The site on pyridine nucleotide-disulfide oxidoreductase from Actinomycetes posed a mixed chemical problem. Leucine and isoleucine side chains lay among arginines, aspartates and loops with exposed backbone, so a binder covering the nonpolar surface also had to accommodate polar groups that are costly to remove from water. All structures and changes in binding described here were computed, and none was measured.

Target sequence: MTISADDVRRLLASDVADPVLVLIQGHTDVVPAGRLDTDDYRGALRVISKSDLIGQTDGAQLSEQQMAEEAAKLDSEISNLGA

Starting minibinder, 94 residues: SNFGSAGTLREQLLEVIAEYRDEPEVILRHLNDIAYVQREKARENIQHLIDFANMLVDVEEENPDIAGVIDEFLEEHPKLKALVEEAKARRAAQ

Modelled complex:
């Protein structure tokens, strides 16, 4: 499993501007959108922004079960290669 | 494109290529993260690596100028390299 409930929790709790959950060099990180084109994060695999997650879950307050369910959805979606 | 709404790994890879074509190390880093995701899934179903190989053939055909970056990536991923070679051979036989 690549995306965990802890990743969802960290994303929702983040105070940075426009936080985005990314995968980079085999680990997850939560970064401001404005840093995605910097030397440290260029080309990071984007998972989901906080604003999109809130829009999908009808709010920012999720139970432990809901965070685990969102993490499982994201973990499944991140492997989607498309057509 | 927003990954959580309409974006896929293929679409993200094409965006990274379009933005960072002159910085092959960025493209390589992105490919290695895709490989990490697909290999975690492939432990249960090898079809994930086969699908990734077919995506790489498609991306190379659409972006021949970065074929060298894909070749460099594949040198570090021998199982995936073999699957890419099989996919190319299959298409050539059509």
């Amino acid at each position: 499993m690549t995306i965990s409930a802890d990743d969802v929790r960290r994303l929702l709790a983040s105070d940075v501007a426009d936080p985005v959950l990314v995968l980079i060099q085999g680990h997850t990180d939560v970064v401001p959108a404005g840093r995605l084109d910097t030397d440290d994060y260029r080309g990071a695999l984007r998972v989901i922004s906080k604003s999109d997650l809130i829009g999908q879950t009808d709010g920012a307050q999720l139970s432990e079960q809901q965070m685990a369910e969102e993490a499982a959805k994201l973990d499944s979606e991140i492997s989607n290669l498309g057509a | 494109s927003n990954f959580g709404s309409a974006g896929t790994l293929r679409e993200q890879l094409l965006e990274v290529i379009a933005e960072y074509r002159d910085e092959p190390e960025v493209i390589l880093r992105h490919l290695n993260d895709i490989a990490y995701v697909q290999r975690e899934k492939a432990r249960e179903n090898i079809q994930h690596l086969i699908d990734f190989a077919n995506m790489l053939v498609d991306v190379e055909e659409e972006n021949p100028d970065i074929a060298g970056v894909i070749d460099e990536f594949l040198e570090e991923h021998p199982k995936l390299k073999a699957l890419v070679e099989e996919a190319k051979a299959r298409r050539a036989a059509q």

In the starting model, binder helix 1 and the loop after it faced target Arg46, Asp37 and Arg42. Helix 2 lay across target Ile24, Leu45 and Ile78, and the binder's N-terminal region met the target's C-terminal loop. Each variant was built on and compared with the baseline, the best design up to that point. Substitutions always refer to the binder.

## Variant 1: Q12M, E19H, Y20V, V37Q

With Q12M, E19H, Y20V and V37Q, predicted affinity worsened greatly, and the starting design remained the baseline. Binder Gln12 had hydrogen-bonded to the backbone of target Arg46, binder Tyr20 had bonded to target Asp37, and binder Val37 had rested against target Ile78 and Ser79. Disturbing these contacts may have outweighed any relief of repulsion between binder Glu19 and target Asp37, but the variant could not be placed reliably.

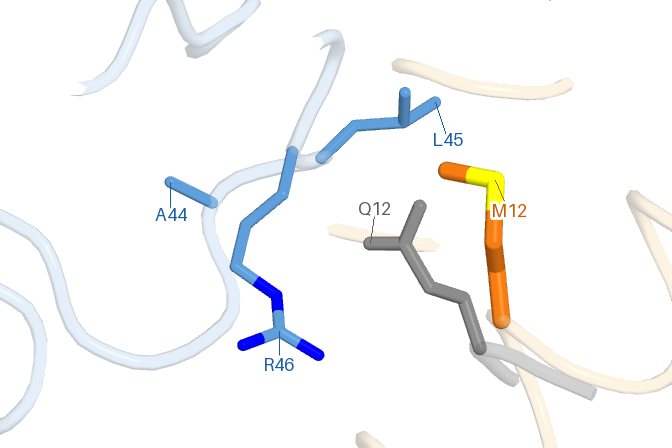
Q12M overlaid on the earlier pose, with the old side chain gray, the new one orange, and target Ala44, Leu45 and Arg46 blue. Here and below, any dashes link polar atoms that lie close in one sampled model; the text goes by what most predictions agree on, which may be fewer bonds.

## Variant 2: L9A

When the binder took on L9A, the result was an improvement in predicted binding, and this became the baseline. At the start of helix 1, leucine had contacted target Leu45 and the stretch from Ile78 to Leu81. Alanine kept only the backbone hydrogen bond to target Asn80 and the packing against Leu81, while binder Gln12 and Asp33 gained contact with target Leu45. The smaller side chain may have let these residues settle closer, although binder Arg10 lost its backbone bond to target Leu81.

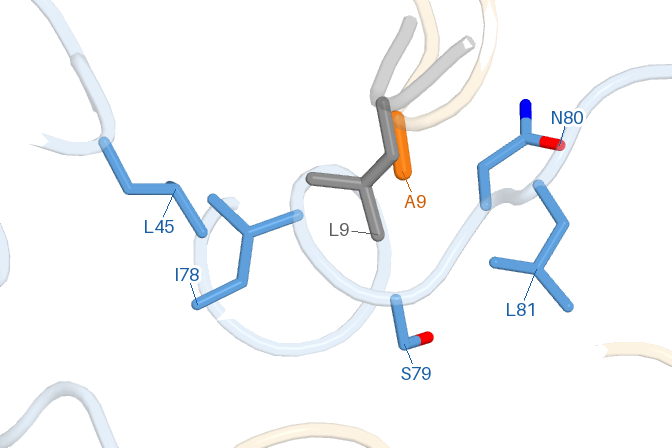
L9A beside target Leu45 and Ile78 through Leu81.

## Variant 3: Y20F, I34V

Y20F with I34V amounted to a predicted improvement, and both were carried forward. Without the hydroxyl, binder Phe20 lost the hydrogen bond to target Asp37 but still lay against Arg42. In helix 2, Ile34 had grazed target Leu45 and Leu81, and valine grazed only the former. These contacts did not explain the gain, and neither substitution was tested alone.

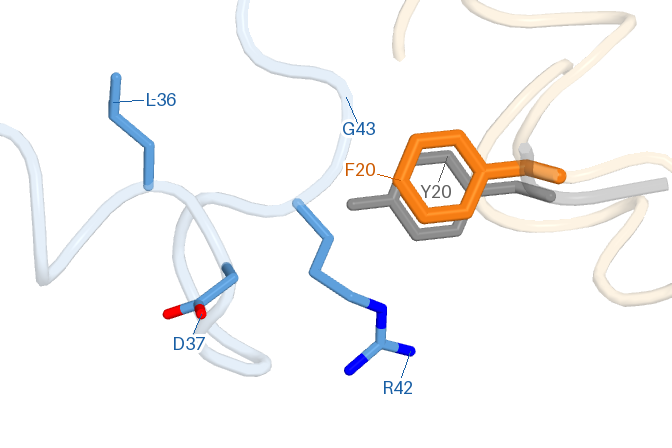
Y20F with target Leu36, Asp37, Arg42 and Gly43.

## Variant 4: E23I

For the E23I variant, computed affinity declined steeply. Glu23, in the loop between the binder's first two helices, had formed a salt bridge with target Arg42. Isoleucine cannot pair with that charge, and no dependable binding mode emerged. As the only substitution, it suggested that the salt bridge was an important anchor.

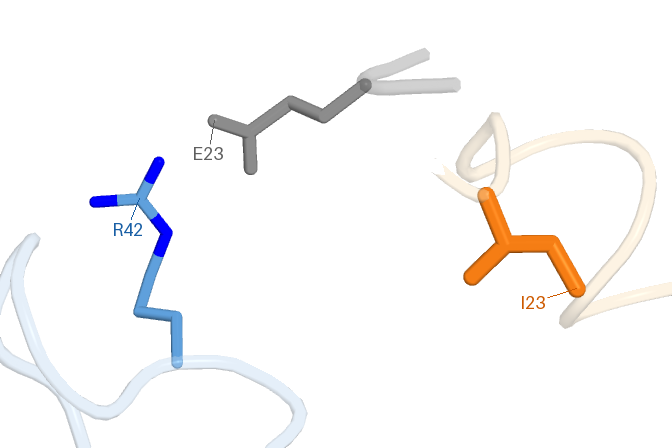
E23I overlaid on the earlier pose beside target Arg42.

## Variant 5: E15H, F20L, R29E, E40R

After E15H, F20L, R29E and E40R, modelled affinity was far worse. Binder His15 lost the salt bridge to target Arg46, and binder Leu20 scarcely reached target Arg42. Charge reversal at binder position 29 removed packing against target Ile24 and Gln25 and backbone bonds to Asp39 and Arg42, plausibly because glutamate cannot donate hydrogen bonds to carbonyls. Binder position 40 stayed peripheral. The losses could not be weighed separately.

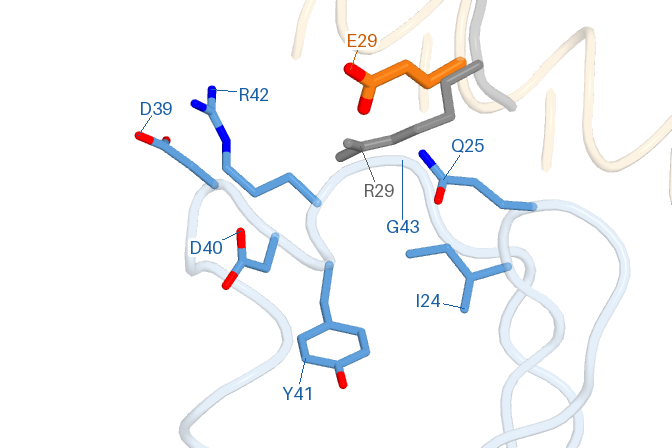
R29E with target Ile24, Gln25 and Asp39 through Gly43.

## Variant 6: H30L

Introducing H30L left predicted binding about the same, and the baseline was retained. In helix 2, histidine had bonded to the backbone of target Gly43 and contacted Leu45. Leucine packed against both and bonded to Gly43 through its own backbone, so the imidazole appeared dispensable. Elsewhere, a backbone bond between binder Arg10 and target Leu81 replaced that between binder Ala9 and target Asn80.

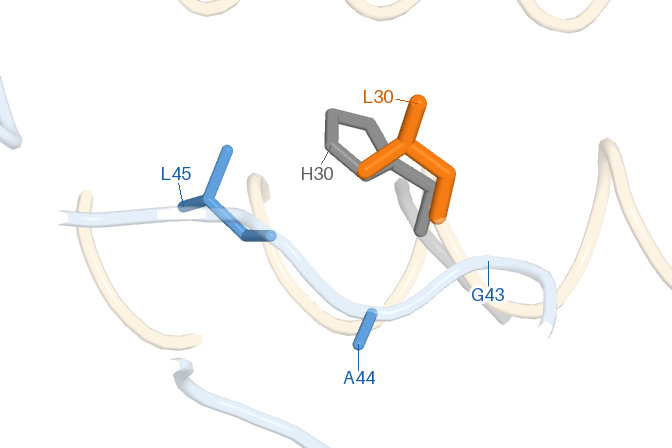
H30L beside target Gly43, Ala44 and Leu45.

## Variant 7: F20Y, D33N

F20Y with D33N was a neutral change in the predictions and was not adopted. Binder Tyr20 regained its hydrogen bond to target Asp37. In helix 2, Asn33 kept the backbone bond to target Gln25, exchanged that to Gly26 for one to Gly43, and lost contact with Leu23 and Leu45. Gains and losses may have roughly cancelled.

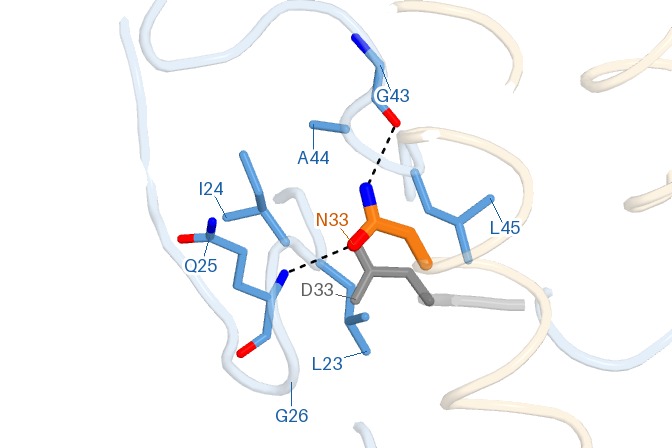
D33N between target Leu23 through Gly26 and Gly43 through Leu45.

## Variant 8: A9N, Q12F

For the variant with A9N and Q12F, expected affinity fell sharply. Binder Ala9 had sat against target Leu81, and binder Gln12 had bonded to the backbone of target Arg46. Both replacements were larger, and a phenyl ring cannot reproduce an amide's hydrogen bonds. Crowding or a lost bond was plausible, but the complex was too uncertain to show either.

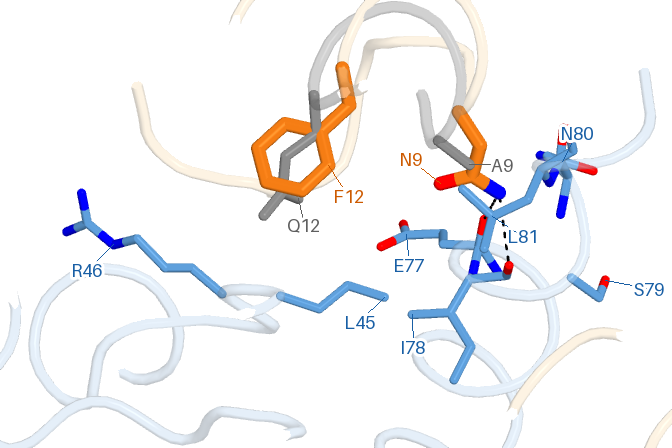
A9N and Q12F with target Leu45, Arg46 and Glu77 through Leu81.

## Variant 9: A9L

With the reversion A9L, predicted affinity worsened greatly. Leucine recovered its contacts with target Leu45, Ile78 and Ser79 and kept the backbone bond to Asn80, while binder Phe52 lost contact with target Leu81. Alanine had now outperformed leucine in two backgrounds, suggesting that extra packing here came at the expense of the surrounding fit.

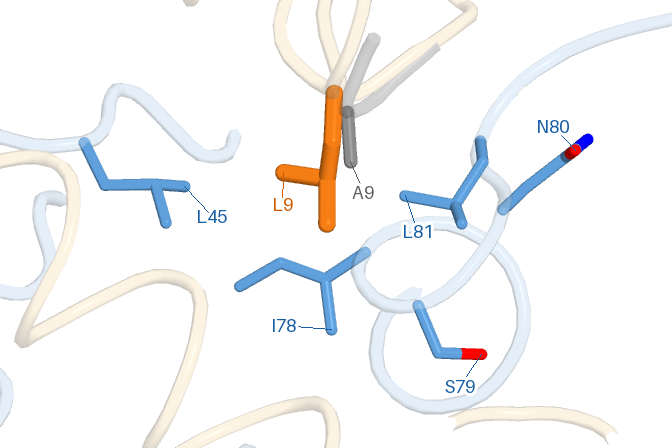
A9L beside target Leu45 and Ile78 through Leu81.

## Variant 10: E15L, D33L, V37I, K41R

When the binder took on E15L, D33L, V37I and K41R, the result was a large predicted loss of binding. The leucine side chains could supply neither the salt bridge from binder Glu15 to target Arg46 nor the bonds from binder Asp33 to the target backbone at Gln25 and Gly26. The other two substitutions, facing target Ile78 and Asp75, were more conservative. Without a trustworthy model of the complex, the cause remained unresolved.

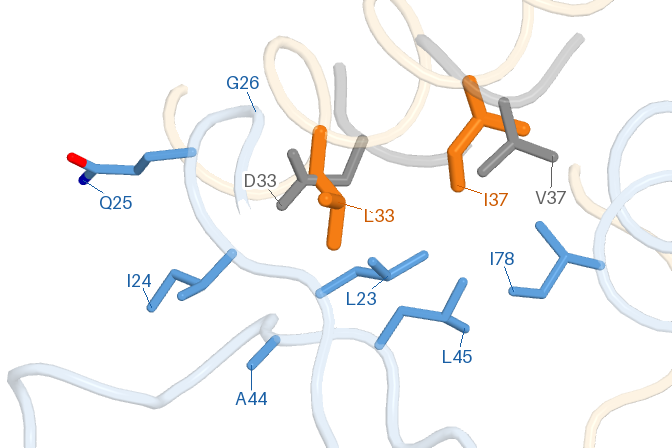
D33L and V37I with target Leu23 through Gly26, Ala44, Leu45 and Ile78.

## Variant 11: F20S, E23Q, D33R, K41F

F20S, E23Q, D33R and K41F together were a major predicted setback. They removed the ring and the negative charge facing target Arg42, put a long cation beside target Gln25, and eliminated the lysine paired with target Asp75. The variant had no well-defined position on the target, possibly reflecting the loss of two salt bridges.

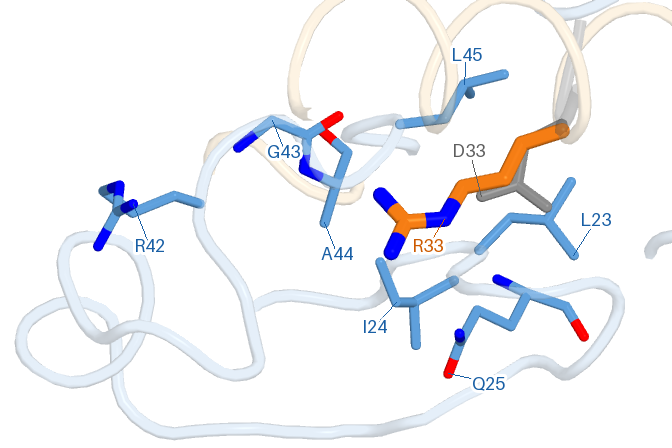
D33R overlaid on the earlier pose, with target Leu23 through Gln25 and Arg42 through Leu45.

## Variant 12: D33N, Y36L

For the variant with D33N and Y36L, computed affinity declined. Binder Asn33 bonded to the backbone of target Gln25 and Gly43 but lost the aspartate's packing. One helical turn along, binder Leu36 touched target Gln25, whereas tyrosine had covered Thr2 and Gly26. Loss of the ring was a reasonable suspect, since D33N had been tolerated alongside F20Y, but Y36L was never isolated.

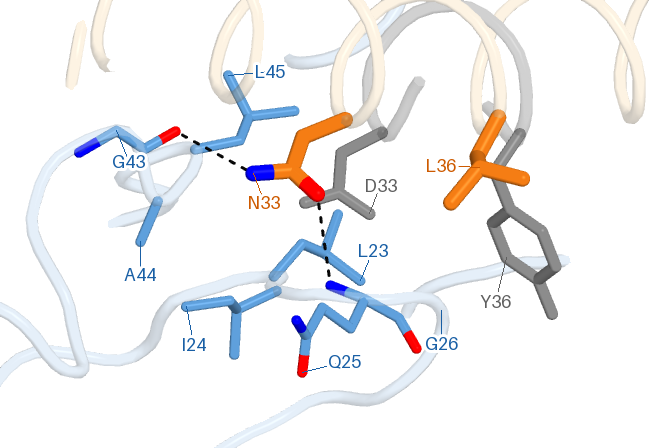
D33N and Y36L with target Leu23 through Gly26 and Gly43 through Leu45.

## Variant 13: F3L, F20I

After F3L and F20I, modelled affinity worsened. Phe3, in the binder's N-terminal loop, had lain against target Val20 and Arg46 in the baseline, whereas leucine found no consistent partner. Binder Ile20 still touched target Arg42, though without an aromatic face to offer the guanidinium group. Either missing ring could have contributed.

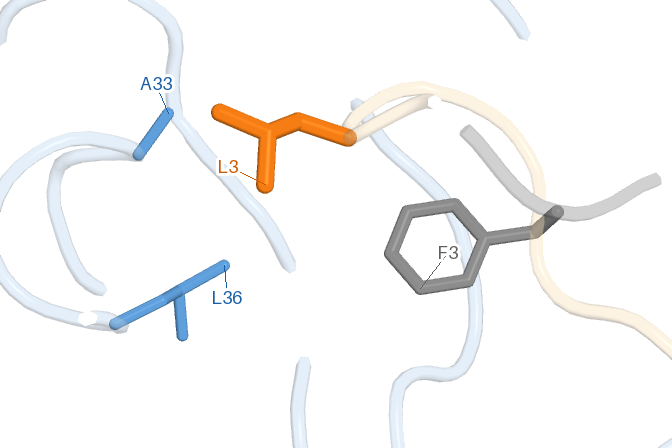
F3L with the old binder overlaid on the new pose, showing target Ala33 and Leu36.

## Variant 14: T8W, Q12Y

Introducing T8W and Q12Y brought a large loss of predicted binding. Binder Thr8 had fitted against target Asn80 and Gly82, and binder Gln12 against target Leu45 and Arg46. Two bulky aromatics may have overfilled this region, although no credible arrangement was obtained to confirm it.

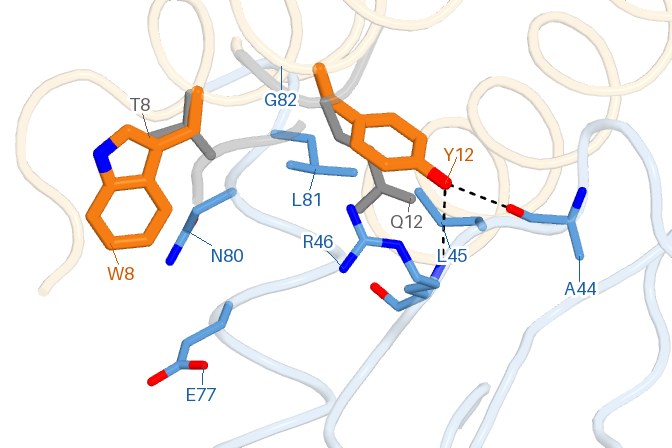
T8W and Q12Y with target Ala44 through Arg46, Glu77 and Asn80 through Gly82.

## Variant 15: V16A, F20Y, H30L, D33N

V16A, F20Y, H30L and D33N amounted to a predicted improvement, and all four entered the baseline. Binder Tyr20 bonded to target Asp37, binder Leu30 covered target Gly43 and Leu45, and binder Asn33 bridged the backbones of target Gln25 and Gly43, as suits an amide that both donates and accepts hydrogen bonds. Binder Arg10 again took over backbone pairing from Ala9.

H30L alone and F20Y with D33N had been neutral, and position 16 in helix 1 made no persistent target contact before or after. The gain might therefore have come from an indirect effect of Ala16 or from the combination.

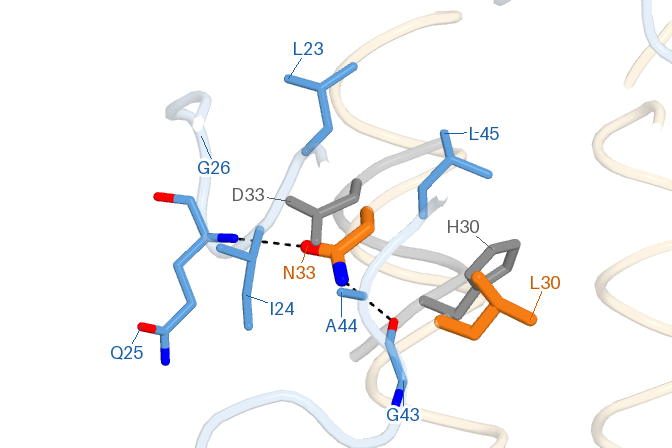
D33N and H30L with target Leu23 through Gly26 and Gly43 through Leu45.

## Variant 16: Q12E

For the Q12E variant, expected affinity declined steeply. Binder Gln12 had hydrogen-bonded to both the backbone and the side chain of target Arg46. Glutamate packed against target Leu45 and Arg46 but made neither bond, nor a salt bridge. Because the two side chains are similar in size, the amide's ability to donate a hydrogen bond probably mattered more than a complementary charge.

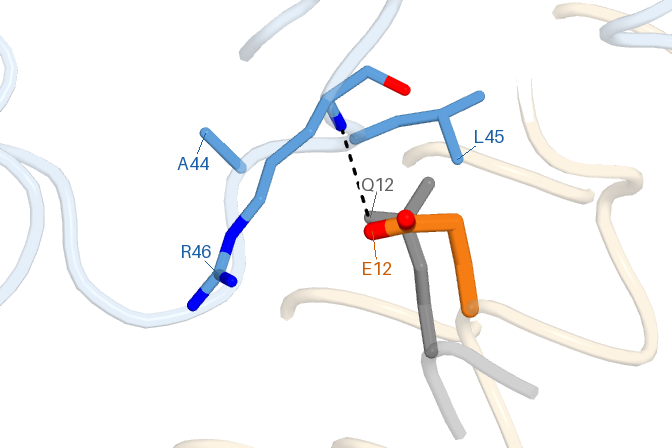
Q12E beside target Ala44, Leu45 and Arg46.

## Variant 17: Q12W, F52G

With Q12W and F52G, predicted affinity worsened greatly. Binder Trp12 lay against target Leu45 and Ile78 and gave up the bonds to Arg46. In helix 3, Gly52 retained little of phenylalanine's contact with target Leu81 and may also have destabilized the helix. A new salt bridge between binder Glu19 and target Arg46 evidently did not compensate.

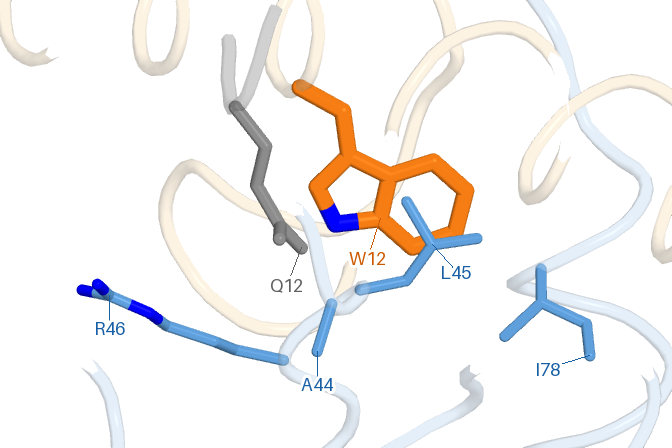
Q12W with target Ala44, Leu45, Arg46 and Ile78.

## Preferences of the site

Variant 15 was the best design overall, with a confidently modelled interface and far better predicted binding than the start. It carried L9A, V16A, H30L, D33N and I34V, position 20 having returned to tyrosine.

Final sequence: SNFGSAGTAREQLLEAIAEYRDEPEVILRLLNNVAYVQREKARENIQHLIDFANMLVDVEEENPDIAGVIDEFLEEHPKLKALVEEAKARRAAQ

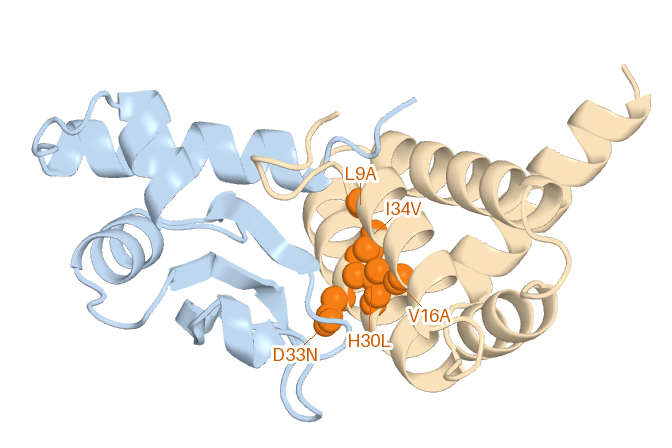
The final complex, with the target pale blue, the binder pale orange, and side chains that differ from the start as orange spheres.

The predictions most clearly favored three binder features, each tested singly: glutamine at position 12 to hydrogen-bond with target Arg46, glutamate at 23 to pair with target Arg42, and a small residue at 9 beside the target's C-terminal loop. Evidence from combined substitutions was weaker. It supported keeping binder Glu15 and Lys41 opposite target Arg46 and Asp75, binder Arg29 against the target backbone, aromatic rings at binder positions 3, 20 and 36, and asparagine or aspartate at 33. In the final model, binder Leu30, Val34, Val37, Phe52 and Met55 supplied nonpolar cover for target Leu45, Ile78 and Leu81.

The predictions disfavored bulk at binder position 9, every variant that replaced Gln12, and those that exchanged a salt-bridging residue for a hydrophobic one. Overall, they favored a binder that covered the nonpolar patch without crowding it and gave the surrounding charges and backbone groups specific polar partners.